Q: The target is the Immunity MXAN-0049 protein domain-containing protein from Luteitalea pratensis, possibly just one domain of it: MYVAIRSNPFHERGIFEDPILPDGISLLEGAMVDWQPSGPLIFRSNCDKDHPPRPYMGGALPVWSETLLRTFRGLGIDNIQAFPATIVTEDAAVSWTNYFAINVIGLVDAADLSASTYTKIDTAASGVPRLRFTKLVIDLAKAADLPLFRLAHSPLTLVLQARLVDALRAIPMPGGWGMAFDELGT

The starting design is a 65-residue minibinder: MKIDKKVAKAIIKAAIKLPPPEFAAFMEILYQQLDKLNKEQQKDLIKLGIEIYDQYIEYRAFGGR

Predicted structure:
Amino acid sequence: MYVAIRSNPFHERGIFEDPILPDGISLLEGAMVDWQPSGPLIFRSNCDKDHPPRPYMGGALPVWSETLLRTFRGLGIDNIQAFPATIVTEDAAVSWTNYFAINVIGLVDAADLSASTYTKIDTAASGVPRLRFTKLVIDLAKAADLPLFRLAHSPLTLVLQARLVDALRAIPMPGGWGMAFDELGT
Amino acid sequence: MKIDKKVAKAIIKAAIKLPPPEFAAFMEILYQQLDKLNKEQQKDLIKLGIEIYDQYIEYRAFGGR
Repeated sequence: MYVAIRSNPFHERGIFEDPILPDGISLLEGAMVDWQPSGPLIFRSNCDKDHPPRPYMGGALPVWSETLLRTFRGLGIDNIQAFPATIVTEDAAVSWTNYFAINVIGLVDAADLSASTYTKIDTAASGVPRLRFTKLVIDLAKAADLPLFRLAHSPLTLVLQARLVDALRAIPMPGGWGMAFDELGT
Repeated sequence: MKIDKKVAKAIIKAAIKLPPPEFAAFMEILYQQLDKLNKEQQKDLIKLGIEIYDQYIEYRAFGGR
């Protein structure tokens, strides 16, 4: 069983500006990059001193606290690259440095399109259509028991095994991890 | 407060093109409206806000290239 990861900026603070990456570098395509950034990646948020970032800060790129990164790795997630990241307030006067931008490796064609409901957004350079799902059904054979991946037809959709959600919920984290989960059909 | 689907689509289309500081301010204005609404209206506004944010990050990732 799988879930999609979501964040809700109305109840949790969010990232509103990702860093601009060098030409030819993408952390959204499910492929490892051979890249050493010159410094931490800077993400601008509407956080402040009274509302600091949660362990999961999702925008287009997932941004994980060090604690969340270690936790997911301890649960068996190994298909990621992690790059030092700093989350800042809009004016950059306050910063939080124990974060990582995550390149999730695996752009997987796991949607059961015949059972799903969607509209077409456009077509990626690869020729794969990008879809916006209103109902997403996962083809378990195509997901191949992967613990975490990006959906090929919707690369900003992170898909996670439901058993890992259960494991996360069993680990105390004051205030929660900062993730909500949509159950997916099979 | 019920929002017509055509109005919601127009709001989304305009809002996602805002620069990041203006988009953040727009979302805060929406959040501040929740206190003025009943529970049914709050659900509708939260749903709209999530859709706006989701399409905003998609536009920033792919539409602004």

Where do they meet?

A: Every structure and binding outcome here is predicted from a modeled complex, not measured. The binder's second and third helices lie mostly against target loops. Helix 2 covers target Phe10 and Phe16, while helix 3 runs from that aromatic patch past target Gly58 and Gly59 to Arg132 and Leu156.

Q: With that as the baseline, how does Tyr53Ile in helix 3 rank?

A: The baseline is predicted to bind far more strongly. Tyr53 rests against target Pro9 and Phe16 and hydrogen-bonds to the backbone of target Ile15 and Gly58. Isoleucine has neither the reach nor the hydroxyl, and the mutant cannot be placed reliably on the target.

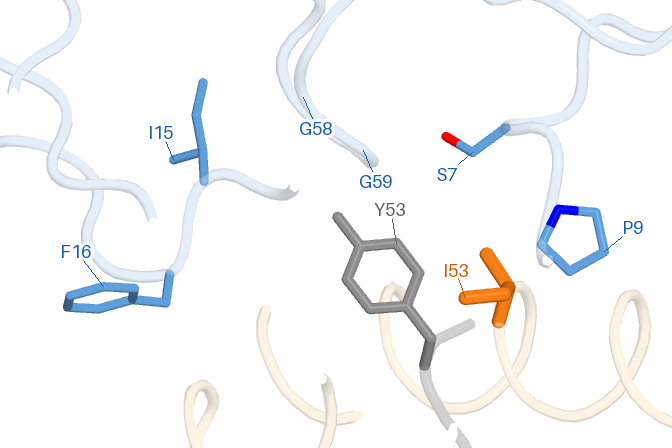
Tyr53Ile, with the old side chain gray, the new one orange and target residues, including Pro9, Ile15, Phe16 and Gly58, blue. Dashes in these pictures mark polar contacts in a single prediction; the text follows the consensus of the predictions, so the two can differ.

Q: Weaker or stronger with Glu58Met, in the same helix?

A: Weaker, by prediction. Methionine keeps the contact with target Ile121 and adds Leu156, but gives up the salt bridge to target Arg132. Binder Glu51 pairs with that arginine instead, apparently without making up the loss.

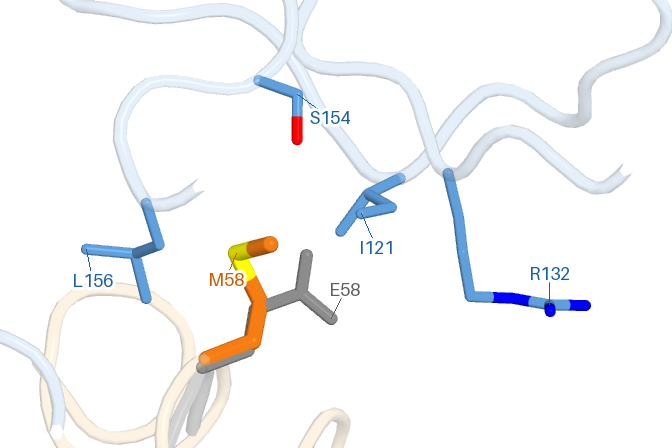
Glu58Met beside target Ile121, Arg132 and Leu156.

Q: Does Tyr31Lys in helix 2 compromise binding?

A: No, it is a predicted improvement and becomes the baseline. Lysine lies against target Phe10 as tyrosine does. The contacts don't explain the gain, since it also approaches the like-charged target Arg13, and binder Met27 loses touch with Phe10.

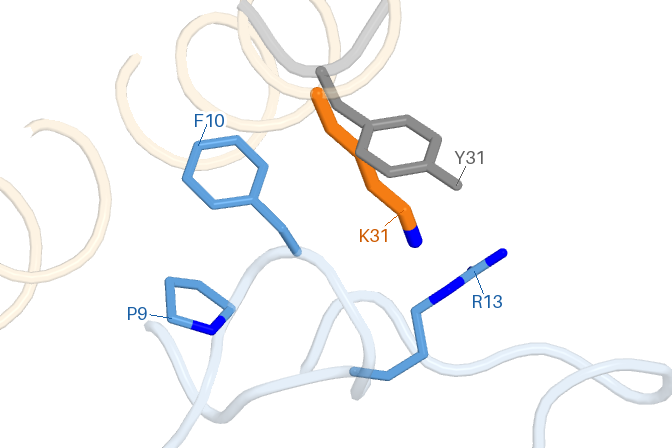
Tyr31Lys beside target Pro9, Phe10 and Arg13.

Q: Which binds more strongly, Tyr53Gln or the baseline?

A: The baseline, by a large predicted margin. No trustworthy binding arrangement emerges for this mutant. Glutamine can form hydrogen bonds, but probably cannot replace a rigid ring that fits against target Pro9 and Phe16 while holding a hydroxyl to the target backbone.

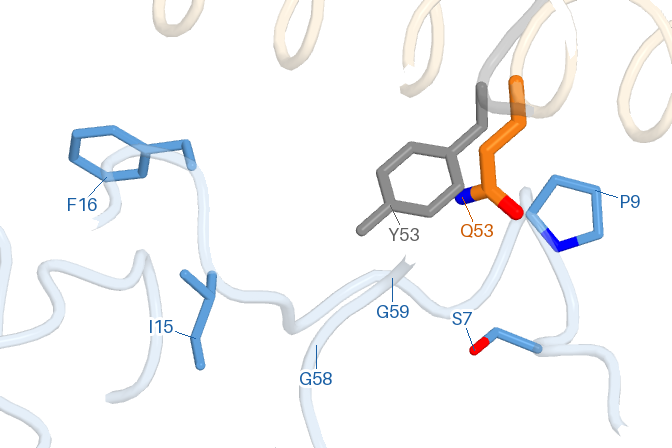
Tyr53Gln among target Pro9, Ile15, Phe16 and Gly58.

Q: Is the binder weaker or stronger with Pro21Tyr?

A: It is expected to be weaker. Pro21, early in helix 2, only grazes target Glu90, whereas tyrosine settles against it. Added contact doesn't account for a loss; proline may matter for shaping the start of the helix.

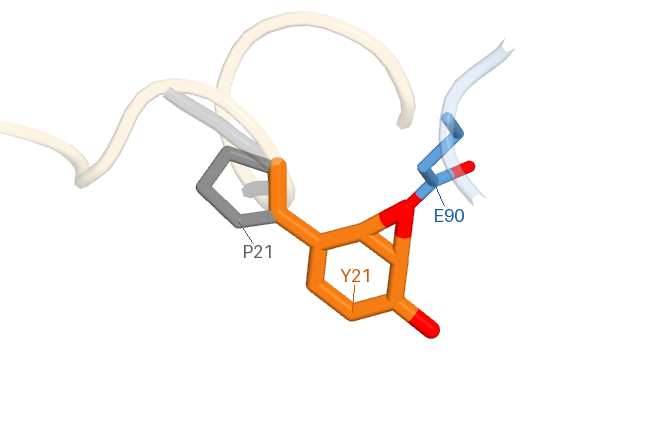
Pro21Tyr beside target Glu90.

Q: Does Lys31Leu hurt binding?

A: Yes, in the model it does. Leucine still touches target Phe10, removes the charge near target Arg13 and restores binder Met27's contact with Phe10. Lysine thus beats both leucine and tyrosine, perhaps because this position suits a flexible side chain with a polar tip.

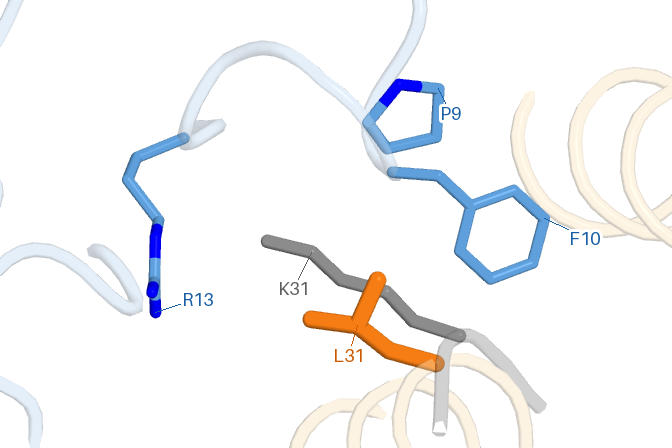
Lys31Leu near target Pro9, Phe10 and Arg13.

Q: How does Pro20Tyr rank against the baseline?

A: Far below it in predicted binding. Proline meets target Glu17 at the start of helix 2, but tyrosine contacts target Phe16 instead. Binder Phe23 and Ala24 lose Phe16, and binder Leu30 loses target Phe10, suggesting that the large ring unseats the helix.

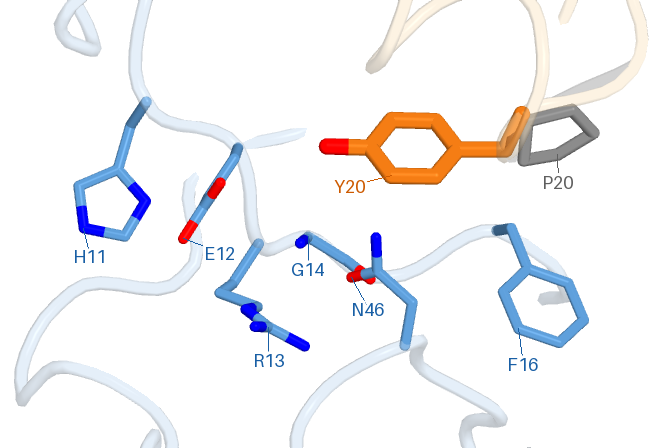
Pro20Tyr near target Arg13, Gly14 and Phe16, with the old binder laid onto the new pose.

Q: Weaker or stronger with Ile46Trp, in helix 3?

A: Weaker, as computed. Both side chains touch target Phe10, but with tryptophan the binder shifts. Its Phe23 leaves target Phe16, and its Glu28 nears the similarly negative target Glu12. The indole seems too bulky for the original fit.

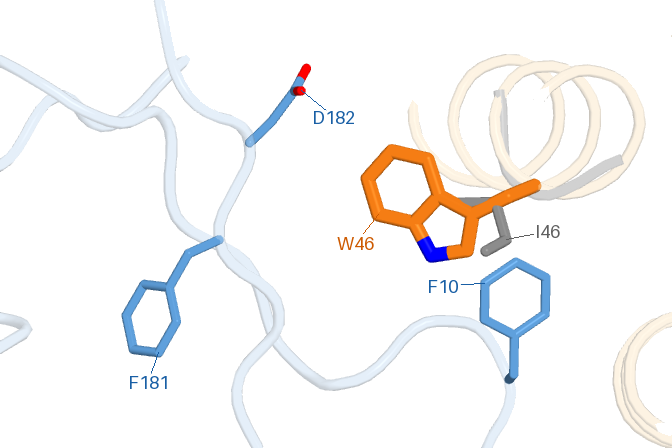
Ile46Trp near target Phe10, Phe181 and Asp182, with the old binder laid onto the new pose.

Q: Does Glu58Arg compromise binding?

A: Yes, severely, according to the prediction. The salt bridge to target Arg132 becomes a meeting of positive charges, and binder Phe62 loses target Leu28 and Arg130. New contacts, including a hydrogen bond to target Ser154, do not compensate. With neutral methionine worse and arginine far worse, this position appears to want an acid.

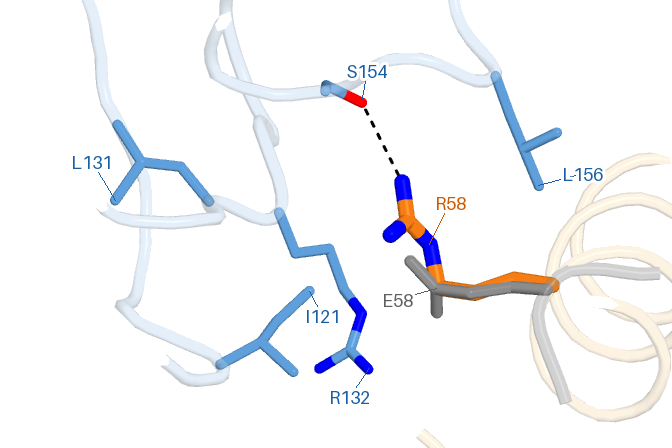
Glu58Arg beside target Arg132, Ser154 and Leu156.

Q: Which is stronger, Ile57Leu or the baseline?

A: Neither; their predicted binding is about equal, so isoleucine stays. Both isomers sit against target Gly59 from helix 3, and moving the branch point seems to matter little.

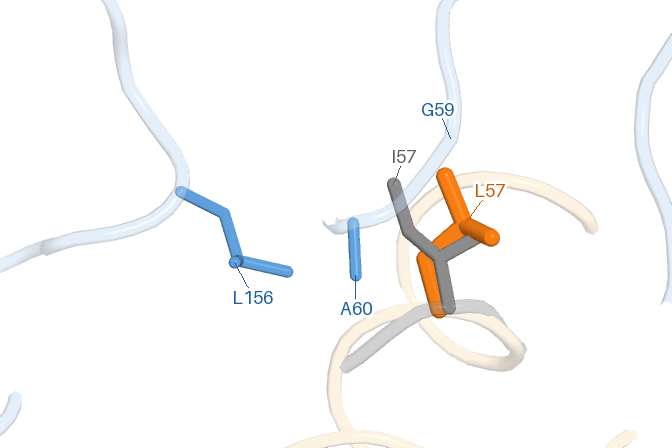
Ile57Leu beside target Gly59, Ala60 and Leu156.

Q: And Leu34Tyr in helix 2, weaker or stronger?

A: Stronger in the model, so it joins Lys31 in the baseline. Tyrosine keeps leucine's contact with target Phe10 and extends to target His11, both touching it and hydrogen-bonding to it. That longer, polar-tipped reach plausibly outweighs the contacts lost by binder Ile46 and Ala61.

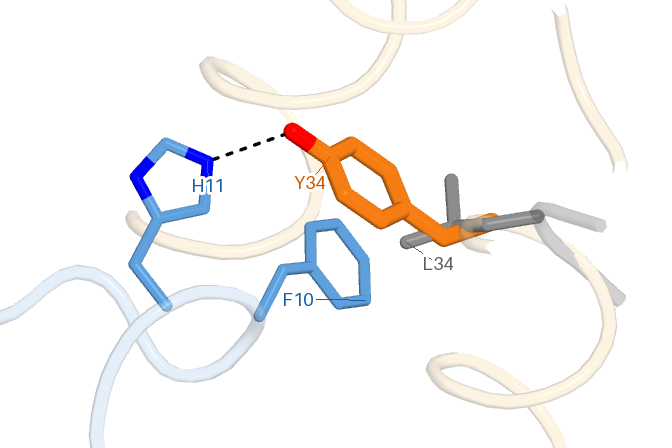
Leu34Tyr beside target Phe10 and His11.

Q: Does Glu28Gln, also in helix 2, cost any binding?

A: Yes, predicted binding drops. Neither side chain has a lasting contact with the target, so the effect is probably indirect. Despite some gains elsewhere, binder Tyr34 no longer nestles against target His11, and binder Ile50 leaves target Arg6 and Asn8.

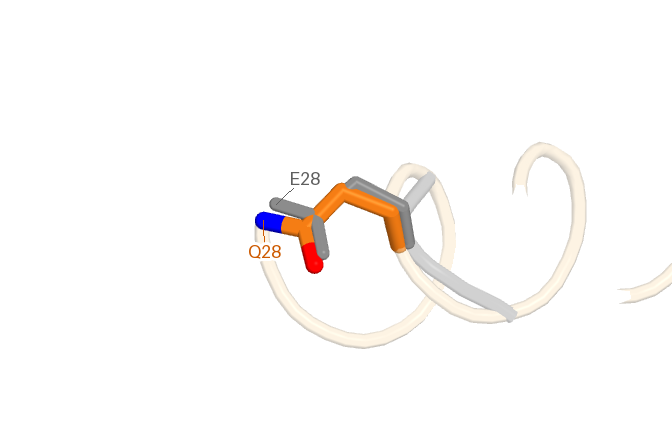
Glu28Gln, with no target residue close enough to be drawn.

Q: How does Ala24Phe compare with the baseline?

A: The baseline is predicted to be far stronger. Alanine sits against target Phe16, and phenylalanine adds target Gly14. However, binder Pro20 loses target Glu17, binder Phe23 loses Phe16, and binder Tyr34 loses its hydrogen bond to target His11. A small residue here probably lets helix 2 lie close.

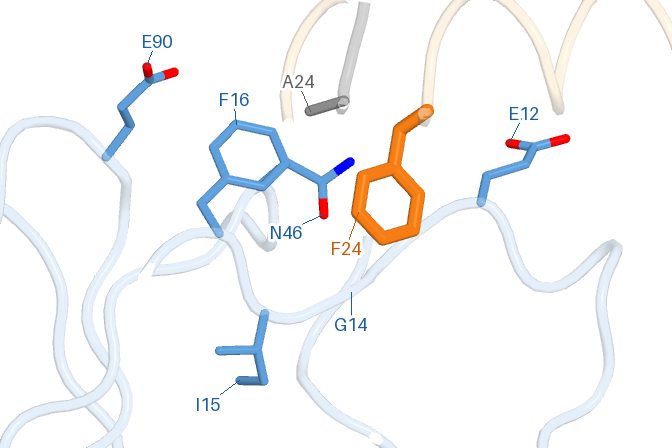
Ala24Phe near target Gly14, Ile15 and Phe16.

Q: Weaker or stronger with Ile57His?

A: Stronger, by prediction, and the change is carried forward. Isoleucine touches target Gly59 and Ala60. Histidine keeps Gly59, meets target Ile15 and hydrogen-bonds to its backbone, while binder Tyr53 gains contact with target Gly14 and Gly58. Neither an isoleucine nor a leucine side chain can form that bond, which may explain the advantage.

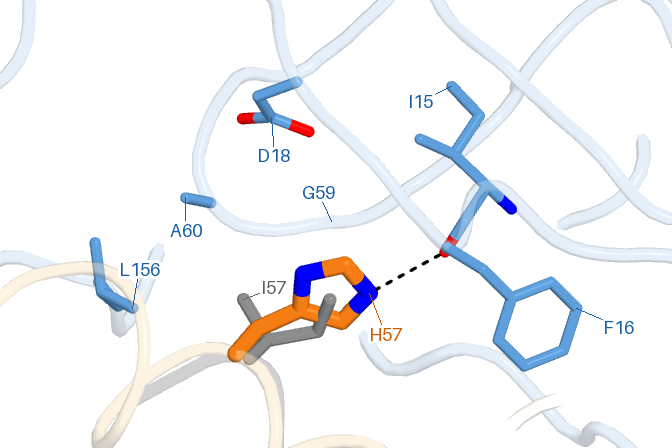
Ile57His among target Ile15, Gly59 and Ala60.

Q: Does Tyr56Arg, next door, compromise binding?

A: Yes, the computed loss is large. Tyrosine lies against target Phe16 and hydrogen-bonds to its backbone, whereas arginine hardly brushes it. A flexible, charged chain seems a poor substitute for a ring that does both jobs.

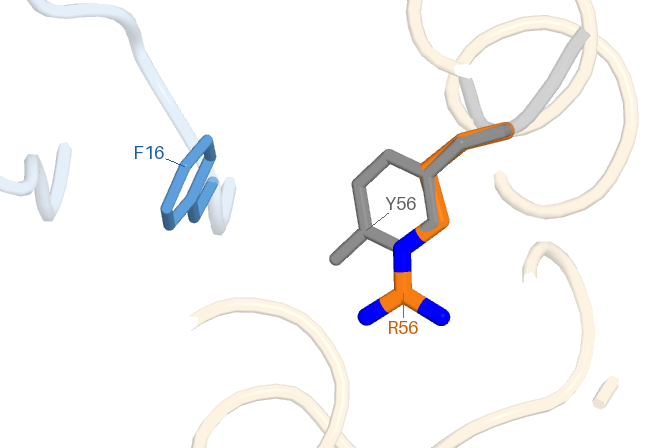
Tyr56Arg beside target Phe16.

Q: Where does Ile50Asn, in helix 3, rank?

A: Below the baseline in predicted binding. Isoleucine touches target Arg6 and Asn8, but asparagine keeps only Arg6. Binder Glu51 also loses its salt bridge to Arg6, and binder Tyr34 its hydrogen bond to target His11. A branched hydrophobic residue may steady this region better than a small amide.

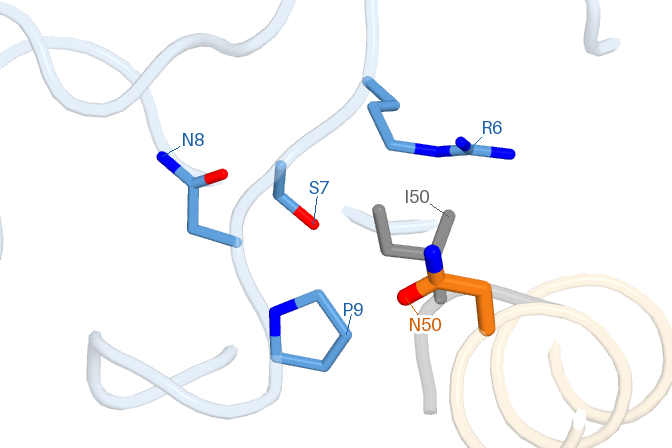
Ile50Asn near target Arg6, Ser7, Asn8 and Pro9.

Q: Which design comes out best overall?

A: Tyr31Lys/Leu34Tyr/Ile57His, which has a confidently modeled interface and is predicted to bind far better than the start: MKIDKKVAKAIIKAAIKLPPPEFAAFMEILKQQYDKLNKEQQKDLIKLGIEIYDQYHEYRAFGGR

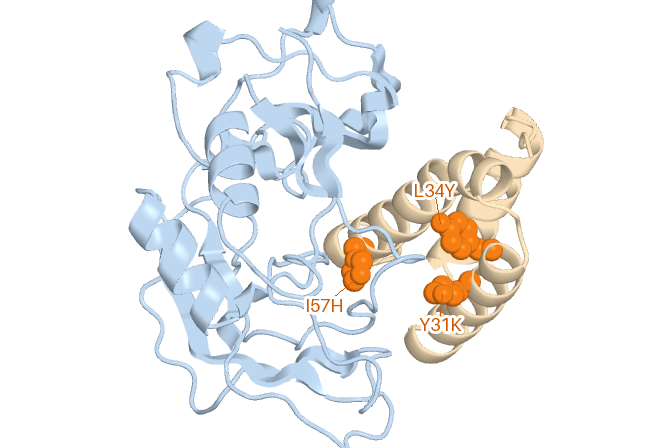
The final complex, with the target pale blue, the binder pale orange and the changed side chains Lys31, Tyr34 and His57 as orange spheres.

Q: What does this target want from a binder?

A: The predictions favor rings that both fit against the target's loops and hydrogen-bond to them. Binder Tyr53, Tyr56 and His57 engage the backbone around target Ile15 and Phe16, and binder Tyr34 reaches target His11. Around them, the models prefer an acid at binder position 58, facing target Arg130 and Arg132, lysine at 31 and isoleucine at 46 and 50. In helix 2 they also favor keeping Pro20, Pro21, the small Ala24 and Glu28, though that glutamate makes no steady contact.

They disfavor large rings at binder positions 20, 21, 24 and 46, a positive charge at 58, and giving up the tyrosine at 53 or 56. Extra bulk appears to help only where it adds a specific interaction while leaving the binder seated on target Phe10 and Phe16.